# Design review: a minibinder for a Methanosarcina C39 family peptidase

The target was a C39 family peptidase from an unclassified Methanosarcina.

Target sequence: MASTSVTLGVPLRGQETNIFCGEASIQMISLYYGYPTPSQTYIFDYFFGPDDDPAGLNPSEMIEWAEDKWGKTGSLDTSLTNAEVVTEIDNDRPYYSIIPGHYRVCQGYLIQNGYFYIYINDPLPVGSNGTPKIELGSSQETKRIYVR

Starting binder: QTSEEITKQQAKQTHEELGGVLTEEEIEEIFRKNVGGAPELSSQEMVKVFAKSMEQIHEAAAKKKAAAAQ

Structure prediction before any mutation:
């Protein structure tokens, strides 16, 4: 039976605090491309000064890091097709997979028996090394940030 | 949580989302056979175990639906 499985092998990183899912996800994509990869606290401090209320990174900040540090274009997507996943992964581009209130990294896919699954590096639980996951495509994602 | 437990939970969730007819015990038995007693799986092994288990889950579900239609 024919199936297609593609895995980019993005290194897995866990989030250090409740609000660092974005920073951990940045670390994962940064490591994949072989860029200098600073601590999650350094990435947090890049966006938040001492007088700012701490929060999770928003999509504009995730995109800003890709542009400022990697010279790559970030693109927010809400159409969430399986074809877009295949296009990104087949071009060796992991992306930020967004569910409500949380960032992960999509690093691959599986097509089997007419079903589409994605391979997720999830930076949860807090204090862990992160969790690899496989889920039905588009079942949980609400947005994506492509990094090109 | 072990790599086996994570992979099994994802398969159960997938089966339920697809309108699954297998019991939790039926899914666990499929997984037990495919893991072969190894408690820790690499990412590549998780993918292989998941793919094989979902194929068998689909086949078992189809047989169960066909039997119920008789």
């Amino acid at each position: 039976m024919a199936s297609t499985s593609v895995t980019l092998g993005v290194p897995l990183r866990g989030q250090e605090t409740n609000i660092f899912c974005g920073e951990a996800s940045i670390q994962m994509i940064s490591l994949y491309y072989g860029y200098p990869t600073p601590s999650q606290t350094y990435i947090f401090d890049y966006f938040f000064g001492p007088d700012d209320d701490p929060a999770g990174l928003n999509p504009s900040e995730m995109i800003e890091w890709a542009e400022d540090k990697w010279g790559k274009t970030g693109s927010l997507d809400t159409s969430l097709t399986n074809a877009e996943v295949v296009t990104e992964i087949d071009n060796d581009r992991p992306y930020y997979s967004i569910i409500p209130g949380h960032y992960r990294v999509c690093q691959g896919y599986l097509i089997q028996n007419g079903y589409f699954y994605i391979y997720i590096n999830d930076p949860l639980p807090v204090g862990s090394n992160g969790t690899p996951k496989i889920e039905l495509g588009s079942s949980q994602e609400t947005k994506r940030i492509y990094v090109r | 949580q072990t790599s086996e437990e994570i992979t099994k939970q994802q398969a159960k969730q997938t089966h339920e989302e697809l309108g699954g007819v297998l019991t939790e015990e039926e899914i666990e038995e499929i997984f037990r056979k495919n893991v072969g007693g190894a408690p820790e799986l690499s990412s590549q092994e998780m993918v292989k175990v998941f793919a094989k288990s979902m194929e068998q889950i689909h086949e078992a579900a189809a047989k169960k639906k066909a039997a119920a239609a008789q």

All structures and binding outcomes here were computed by prediction, and none was measured in an assay.

## Helices 1 and 3 against the target's strands

Round 1 made F50Y and A51M in the binder's helix 3. Phe50 had rested on target Leu110, Tyr117 and Ile134, and Ala51 had a backbone hydrogen bond with target Gln112. The predicted outcome was a loss of binding. No reliable pose emerged, though the added bulk may have crowded the interface.

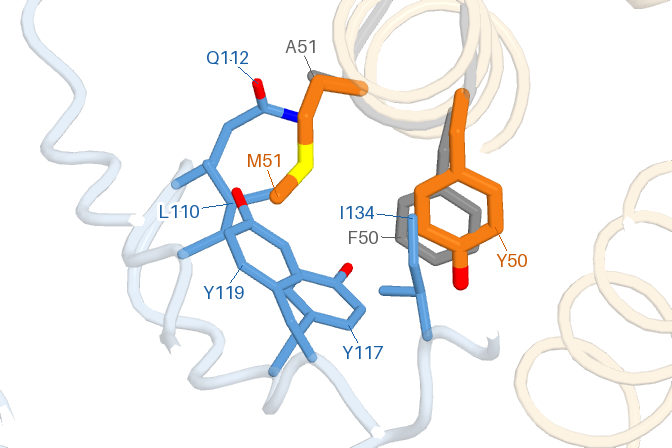
F50Y and A51M, overlaid on the earlier pose near target Leu110, Gln112, Tyr117 and Ile134, with old side chains gray, new ones orange and target residues blue. Only one of the repeated predictions is pictured each time, with dashes for its possible hydrogen bonds; the text counts only contacts that most of the models share.

Round 2 tried L18I and M46L. Binder Leu18 had touched target Tyr115 and Leu136, and Met46 target Pro132. My read of the prediction was probably no real difference in affinity. Ile18 kept only Tyr115 and Leu46 kept Pro132, suggesting that similar hydrophobic side chains could do either job.

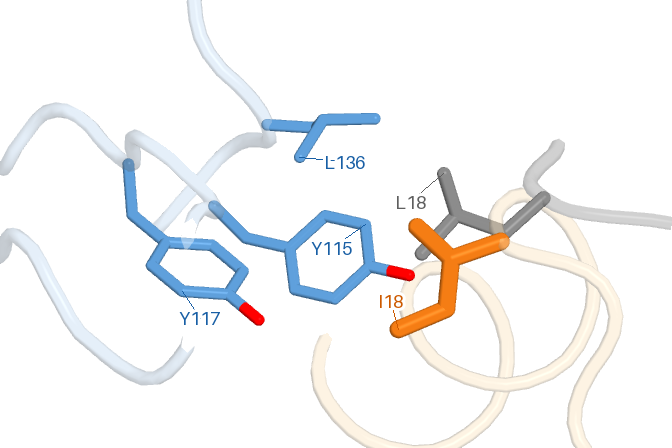
L18I beside target Tyr115, Tyr117 and Leu136.

Round 3 combined I6S and Q10L in helix 1, where Ile6 had met target Thr131 and Gln10 target Ile134. According to the prediction, the binder held the target about as well as before. Ser6 lost steady contact, while Leu10 spread across target Tyr117, Ile134, Glu135 and Leu136. The gain and loss may have cancelled.

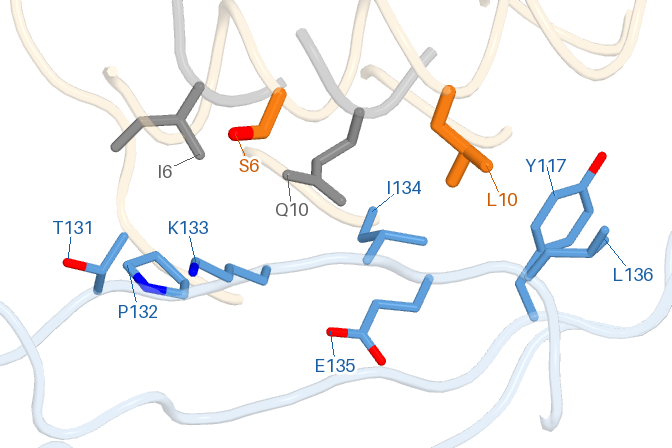
Q10L and I6S with target Tyr117 and Thr131 through Leu136.

Round 4 made Q10Y and E17F. Binder Gln10 had lain against target Ile134, and Glu17 had grazed target Leu136 and Ser139. Carrying these mutations, the binder was predicted to be weaker than the baseline. Its placement was uncertain, so crowding by the aromatic rings remained a guess.

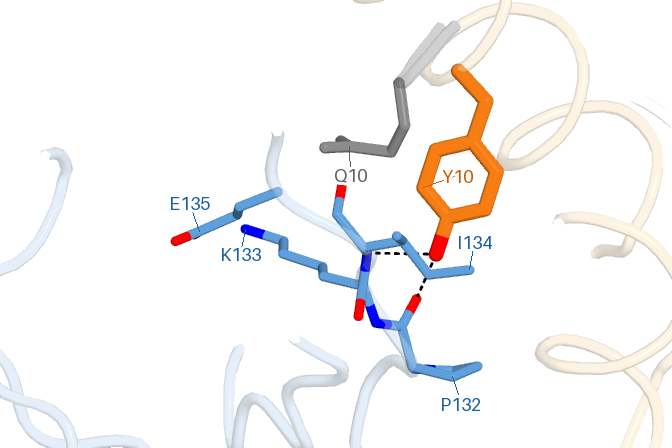
Q10Y near target Pro132 through Glu135.

Round 5 paired T14D with L18F. Binder Thr14 had sat on target Tyr117, and Leu18 on target Tyr115 and Leu136. The pair was a predicted loss for binding, with no dependable pose. A charge beside Tyr117 could have been costly to bury, or the phenylalanine too large.

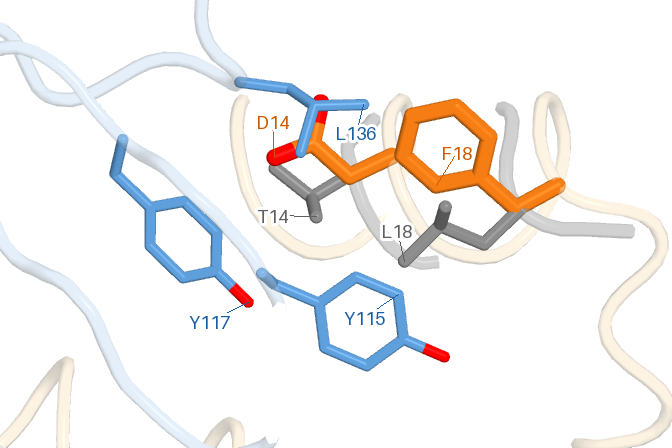
L18F and T14D, overlaid on the earlier pose near target Tyr115, Tyr117 and Leu136.

## Around target Tyr117 and Ile134

Round 6 made S53A and M54L in helix 3. Ser53 had no lasting target contact, and Met54 only brushed target Gln112 and Tyr117. Against the baseline, the variant was predicted to be far stronger, and it became the new baseline. Leu54 settled onto target Tyr117 and Ile134, while Ala53 stayed clear of the target. The pose shifted: binder Gln10 and Glu17 gained hydrogen bonds to the backbone of target Ile134 and Leu136, respectively, and binder Phe50 left target Leu110 and Tyr117. Leucine probably fitted the hydrophobic patch better than flexible methionine, though alanine may also have steadied the helix.

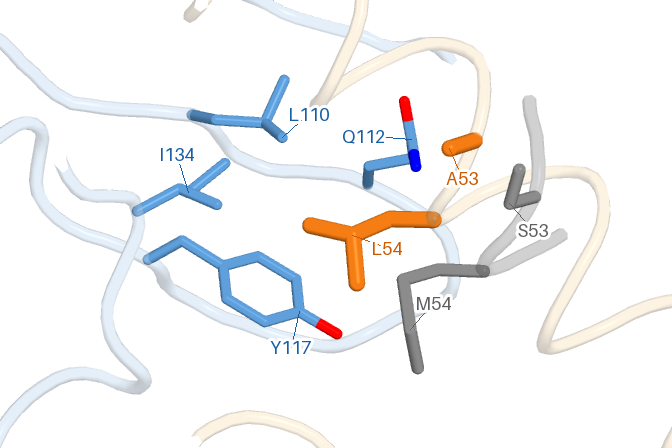
M54L and S53A with target Leu110, Gln112, Tyr117 and Ile134.

Round 7 tried Q13Y and M46E. Binder Gln13 had skimmed target Lys133, Ile134, Glu135 and Gln140, and Met46 had covered target Pro132. The predicted outcome was a large loss of binding, without a trustworthy pose. Glutamate plausibly suited the nonpolar proline ring poorly, but the tyrosine could also have been responsible.

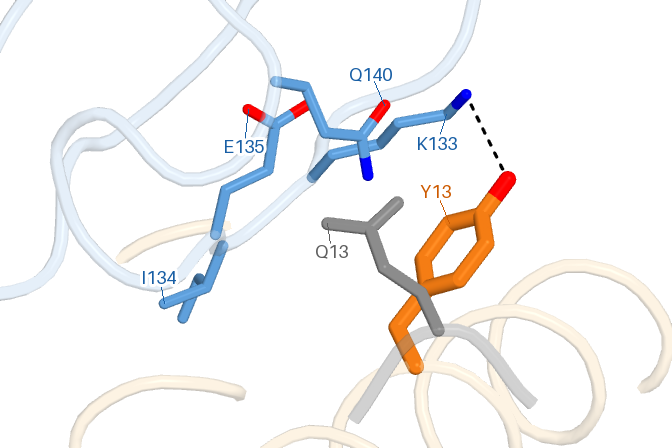
Q13Y near target Lys133, Ile134, Glu135 and Gln140.

Round 8 made E17K and L18A. Binder Glu17, despite the nearby negative charge of target Glu135, had hydrogen-bonded to target Ser139, Gln140 and the Leu136 backbone. Leu18 had touched target Tyr115 and Leu136. I read the prediction as probably a large loss in affinity. The binder could not be placed with confidence. Lysine cannot accept hydrogen bonds and alanine covers little surface, which may have outweighed any attraction to Glu135.

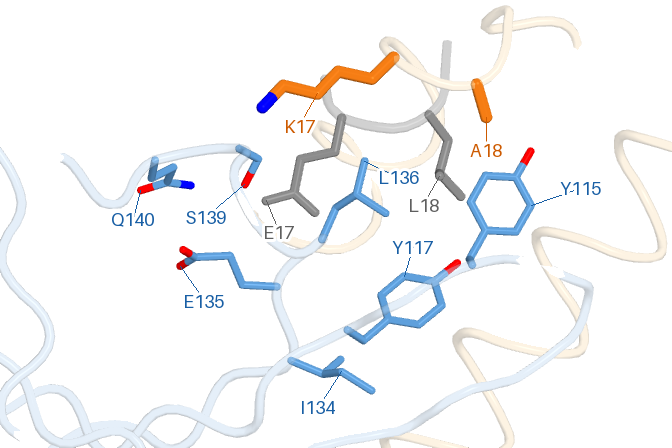
E17K and L18A, overlaid on the earlier pose near target Tyr115, Glu135, Leu136, Ser139 and Gln140.

Round 9 combined T14L and K48E, at binder positions that had no steady target contact in the baseline. The prediction made this binder better at holding the target, and both mutations were kept. Leu14 just reached target Tyr117, and Glu48 remained out of contact. Binder Leu18 gained target Tyr117 and Phe50 gained target Tyr119, while some contacts of binder Gln10 and Gln44 lapsed. Subtle repacking was possible, but the contacts did not clearly explain the gain.

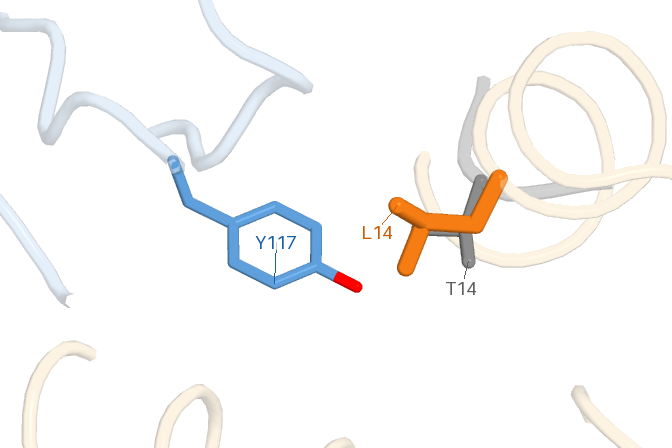
T14L beside target Tyr117.

## Target Pro132 through Gln140

Round 10 made I27L and F50M. Ile27, in binder helix 2, had no regular target contact, whereas Phe50 had spanned target Tyr119, Pro132, Lys133 and Ile134. With this pair, the binder was expected to be far weaker than the baseline. Met50 retained only Ile134, and Leu27 stayed off the target. Losing the broad ring was the likelier cause, although an effect on the fold could not be excluded.

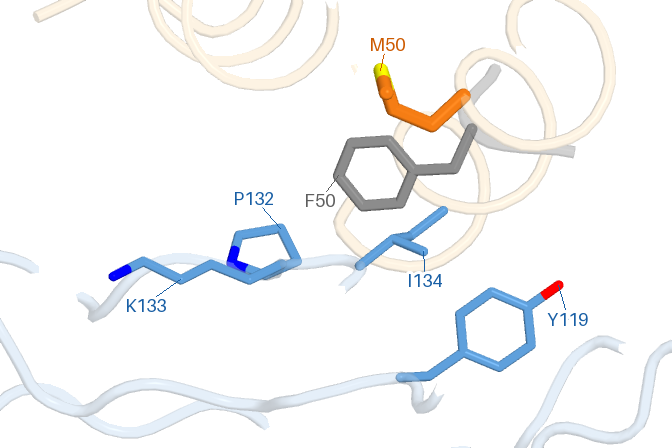
F50M with target Tyr119, Pro132, Lys133 and Ile134.

Round 11 tried L14F and E17R. Binder Leu14 had grazed target Tyr117, and Glu17 had bonded to target Leu136, Ser139 and Gln140. Together they were a large predicted loss for binding. Phe14 packed against target Tyr117 and Ile134, but Arg17 made only glancing contact, and binder Gln13 lost its hydrogen bond to the target Ile134 backbone. The extra packing apparently could not replace the polar network.

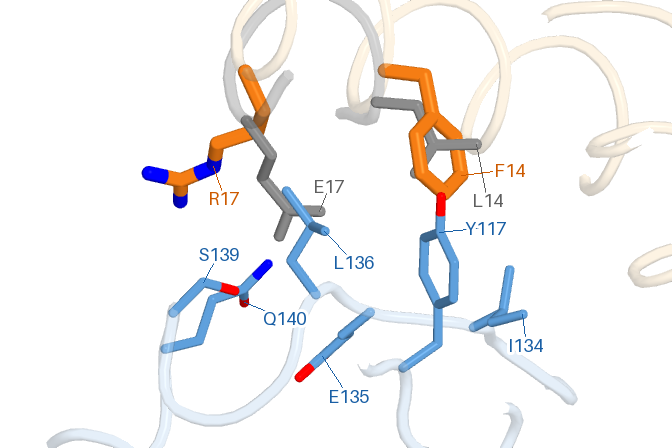
E17R and L14F with target Tyr117, Ile134, Leu136, Ser139 and Gln140.

Round 12 paired E17P with E55I. Binder Glu17 had held that same network, and Glu55 had a backbone hydrogen bond with target Gln112. Compared with the baseline, modelled binding was far weaker. Pro17 merely touched target Leu136 and Ile55 touched Gln112, both without hydrogen bonds. Proline probably also distorted helix 1, since binder Gln13 and Leu18 lost contacts too.

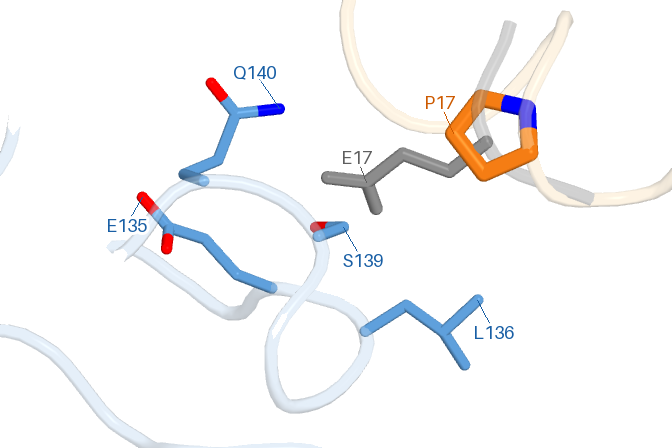
E17P near target Glu135, Leu136, Ser139 and Gln140.

Round 13 made F31L and V47L. Phe31, in binder helix 2, had no steady target contact, and Val47 had touched target Thr7 and Tyr119. The predicted outcome was a gain in binding, and this variant became the baseline. Leu47 reached target Tyr119, Pro132 and Lys133, all of which binder Phe50 gave up, and binder Ser43 gained target Leu12 and Pro132. The longer side chain may have filled this patch better, though Leu31, still off the target, could have helped internally.

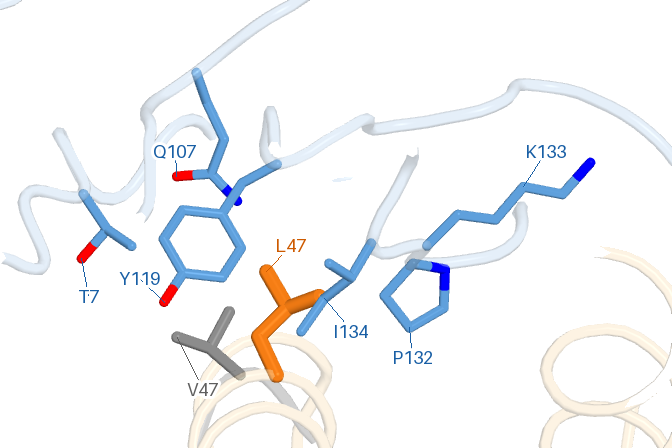
V47L with target Thr7, Tyr119, Pro132 and Lys133.

Round 14 tried E17R and L47I. Binder Glu17 had bonded to target Leu136, Ser139 and Gln140, and Leu47 had covered target Tyr119, Pro132 and Lys133. My read was probably a large loss in predicted affinity. No convincing pose was found. Arginine, shared with round 11, was the likelier cause, but isoleucine was never tested alone.

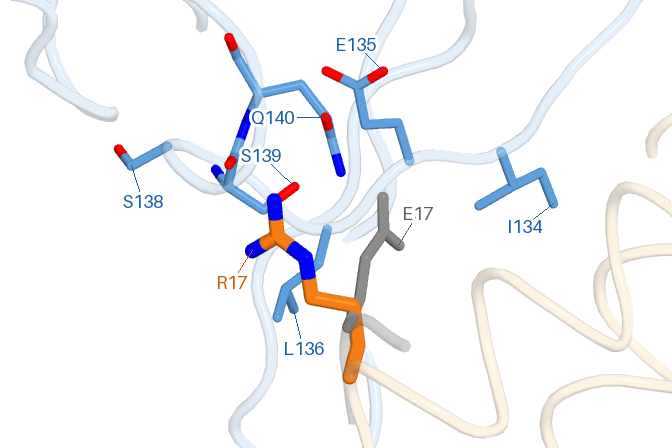
E17R, overlaid on the earlier pose near target Glu135, Leu136, Ser139 and Gln140.

## The target's Ile134 strand and Gln112

Round 15 combined Q10V and E55L. Binder Gln10 had packed against target Ile134 and bonded to its backbone, while Glu55 had packed and backbone-bonded with target Gln112. According to the prediction, the binder became far worse at holding the target. Leu55 preserved both interactions, but Val10 touched only target Lys133. Leucine had been tolerated at position 10 on the starting design, so valine's short reach may have mattered alongside the lost bond.

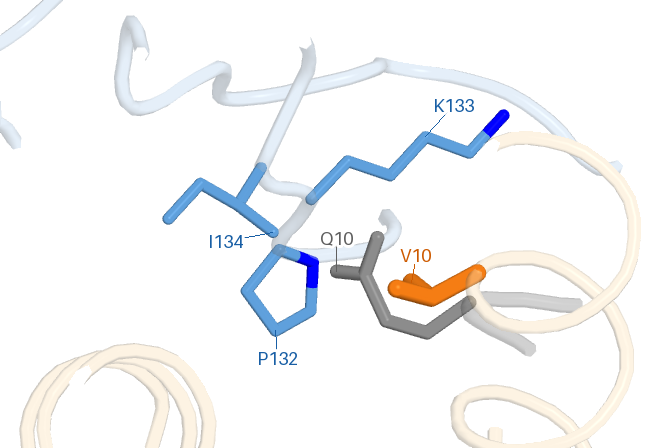
Q10V near target Pro132, Lys133 and Ile134.

Round 16 made L14I and F50Y. Binder Leu14 had lightly touched target Tyr117 and Ile134, and Phe50 had rested on Ile134. Carrying both, the binder was predicted to be far weaker. Ile14 lost steady contact, while Tyr50 added packing on target Pro132 and Lys133 and a hydrogen bond to the Pro132 backbone. Binder Leu18 lost target Tyr115, and Glu55 its bond with target Gln112. Tyrosine may have unseated the binder, consistent with round 1, but it was never isolated.

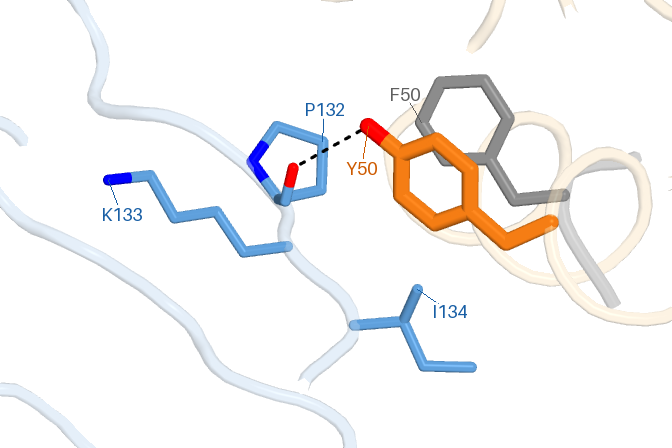
F50Y with target Pro132, Lys133 and Ile134.

Round 17 tried E17Q and L47N. Binder Glu17 had bonded to target Leu136, Ser139 and Gln140, and Leu47 had spanned target Tyr119, Pro132 and Lys133. The pair was roughly binding-neutral in the prediction, and the baseline stayed. Gln17 kept only the Leu136 backbone bond but removed the like charge beside target Glu135. Asn47 kept Tyr119, and binder Phe50 reclaimed Pro132 and Lys133, perhaps compensating.

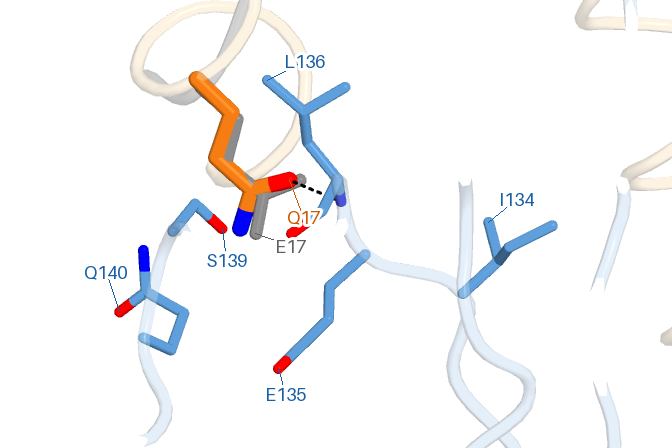
E17Q with target Glu135, Leu136, Ser139 and Gln140.

Round 18 paired L47V with E55R. Binder Leu47 had lain on target Tyr119, Pro132 and Lys133, and Glu55 against target Gln112. Relative to the baseline, predicted binding was far weaker, and the pose was unresolved. Valine had served in earlier baselines, which cast suspicion on arginine, though valine might have fitted less well alongside Leu31.

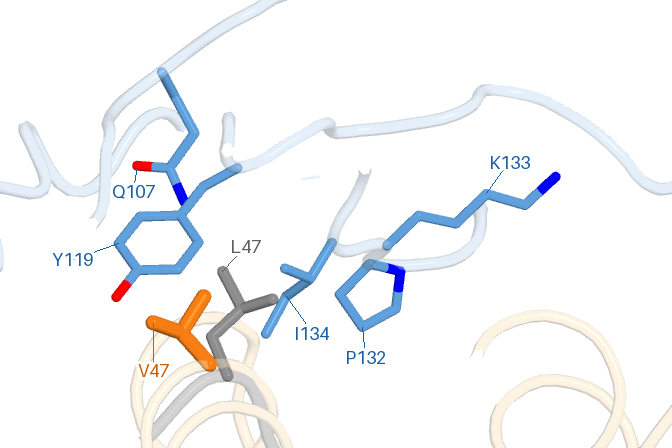
L47V near target Tyr119, Pro132 and Lys133.

## What the target wants from a binder

The best design came from round 13 and carried T14L, F31L, V47L, K48E, S53A and M54L. It was predicted to bind far better than the starting design, with a confidently modelled interface.

Final binder: QTSEEITKQQAKQLHEELGGVLTEEEIEEILRKNVGGAPELSSQEMLEVFAKALEQIHEAAAKKKAAAAQ

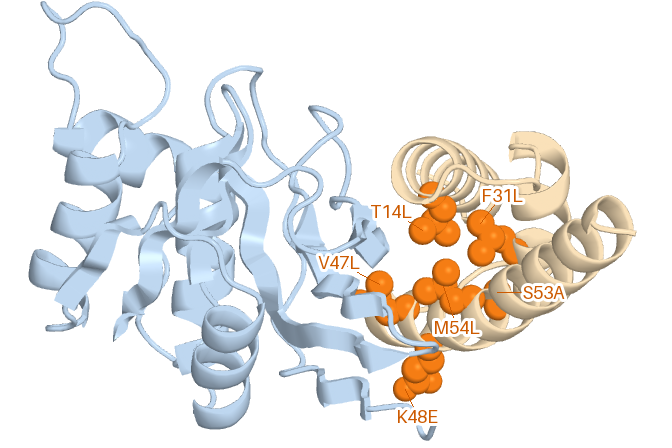
The whole final complex, with the target pale blue, the binder pale orange and side chains that differ from the start as orange spheres.

Mutations always came in pairs, so individual preferences remained inferences. The predictions favored a hydrophobic center: binder Leu54 on target Tyr117 and Ile134, Phe50 on Ile134, and Leu18 on target Tyr115 and Tyr117, with Leu14 nearby. Around target Pro132 they favored methionine or leucine at binder position 46 and leucine at 47, although asparagine at 47 was tolerated alongside Gln17.

They also favored polar side chains along helix 1, with Gln10 and Gln13 bonding to the target Ile134 backbone and glutamate or glutamine at 17 bonding to the target Leu136 backbone. Binder Glu55 was best left beside target Gln112, as every variant that replaced it fared far worse.

The predictions argued against lysine, arginine, proline or phenylalanine at binder position 17, tyrosine or methionine at 50, valine or tyrosine at 10, and acidic residues at 14 or 46. Extra contacts from a larger ring did not make up for those lost elsewhere.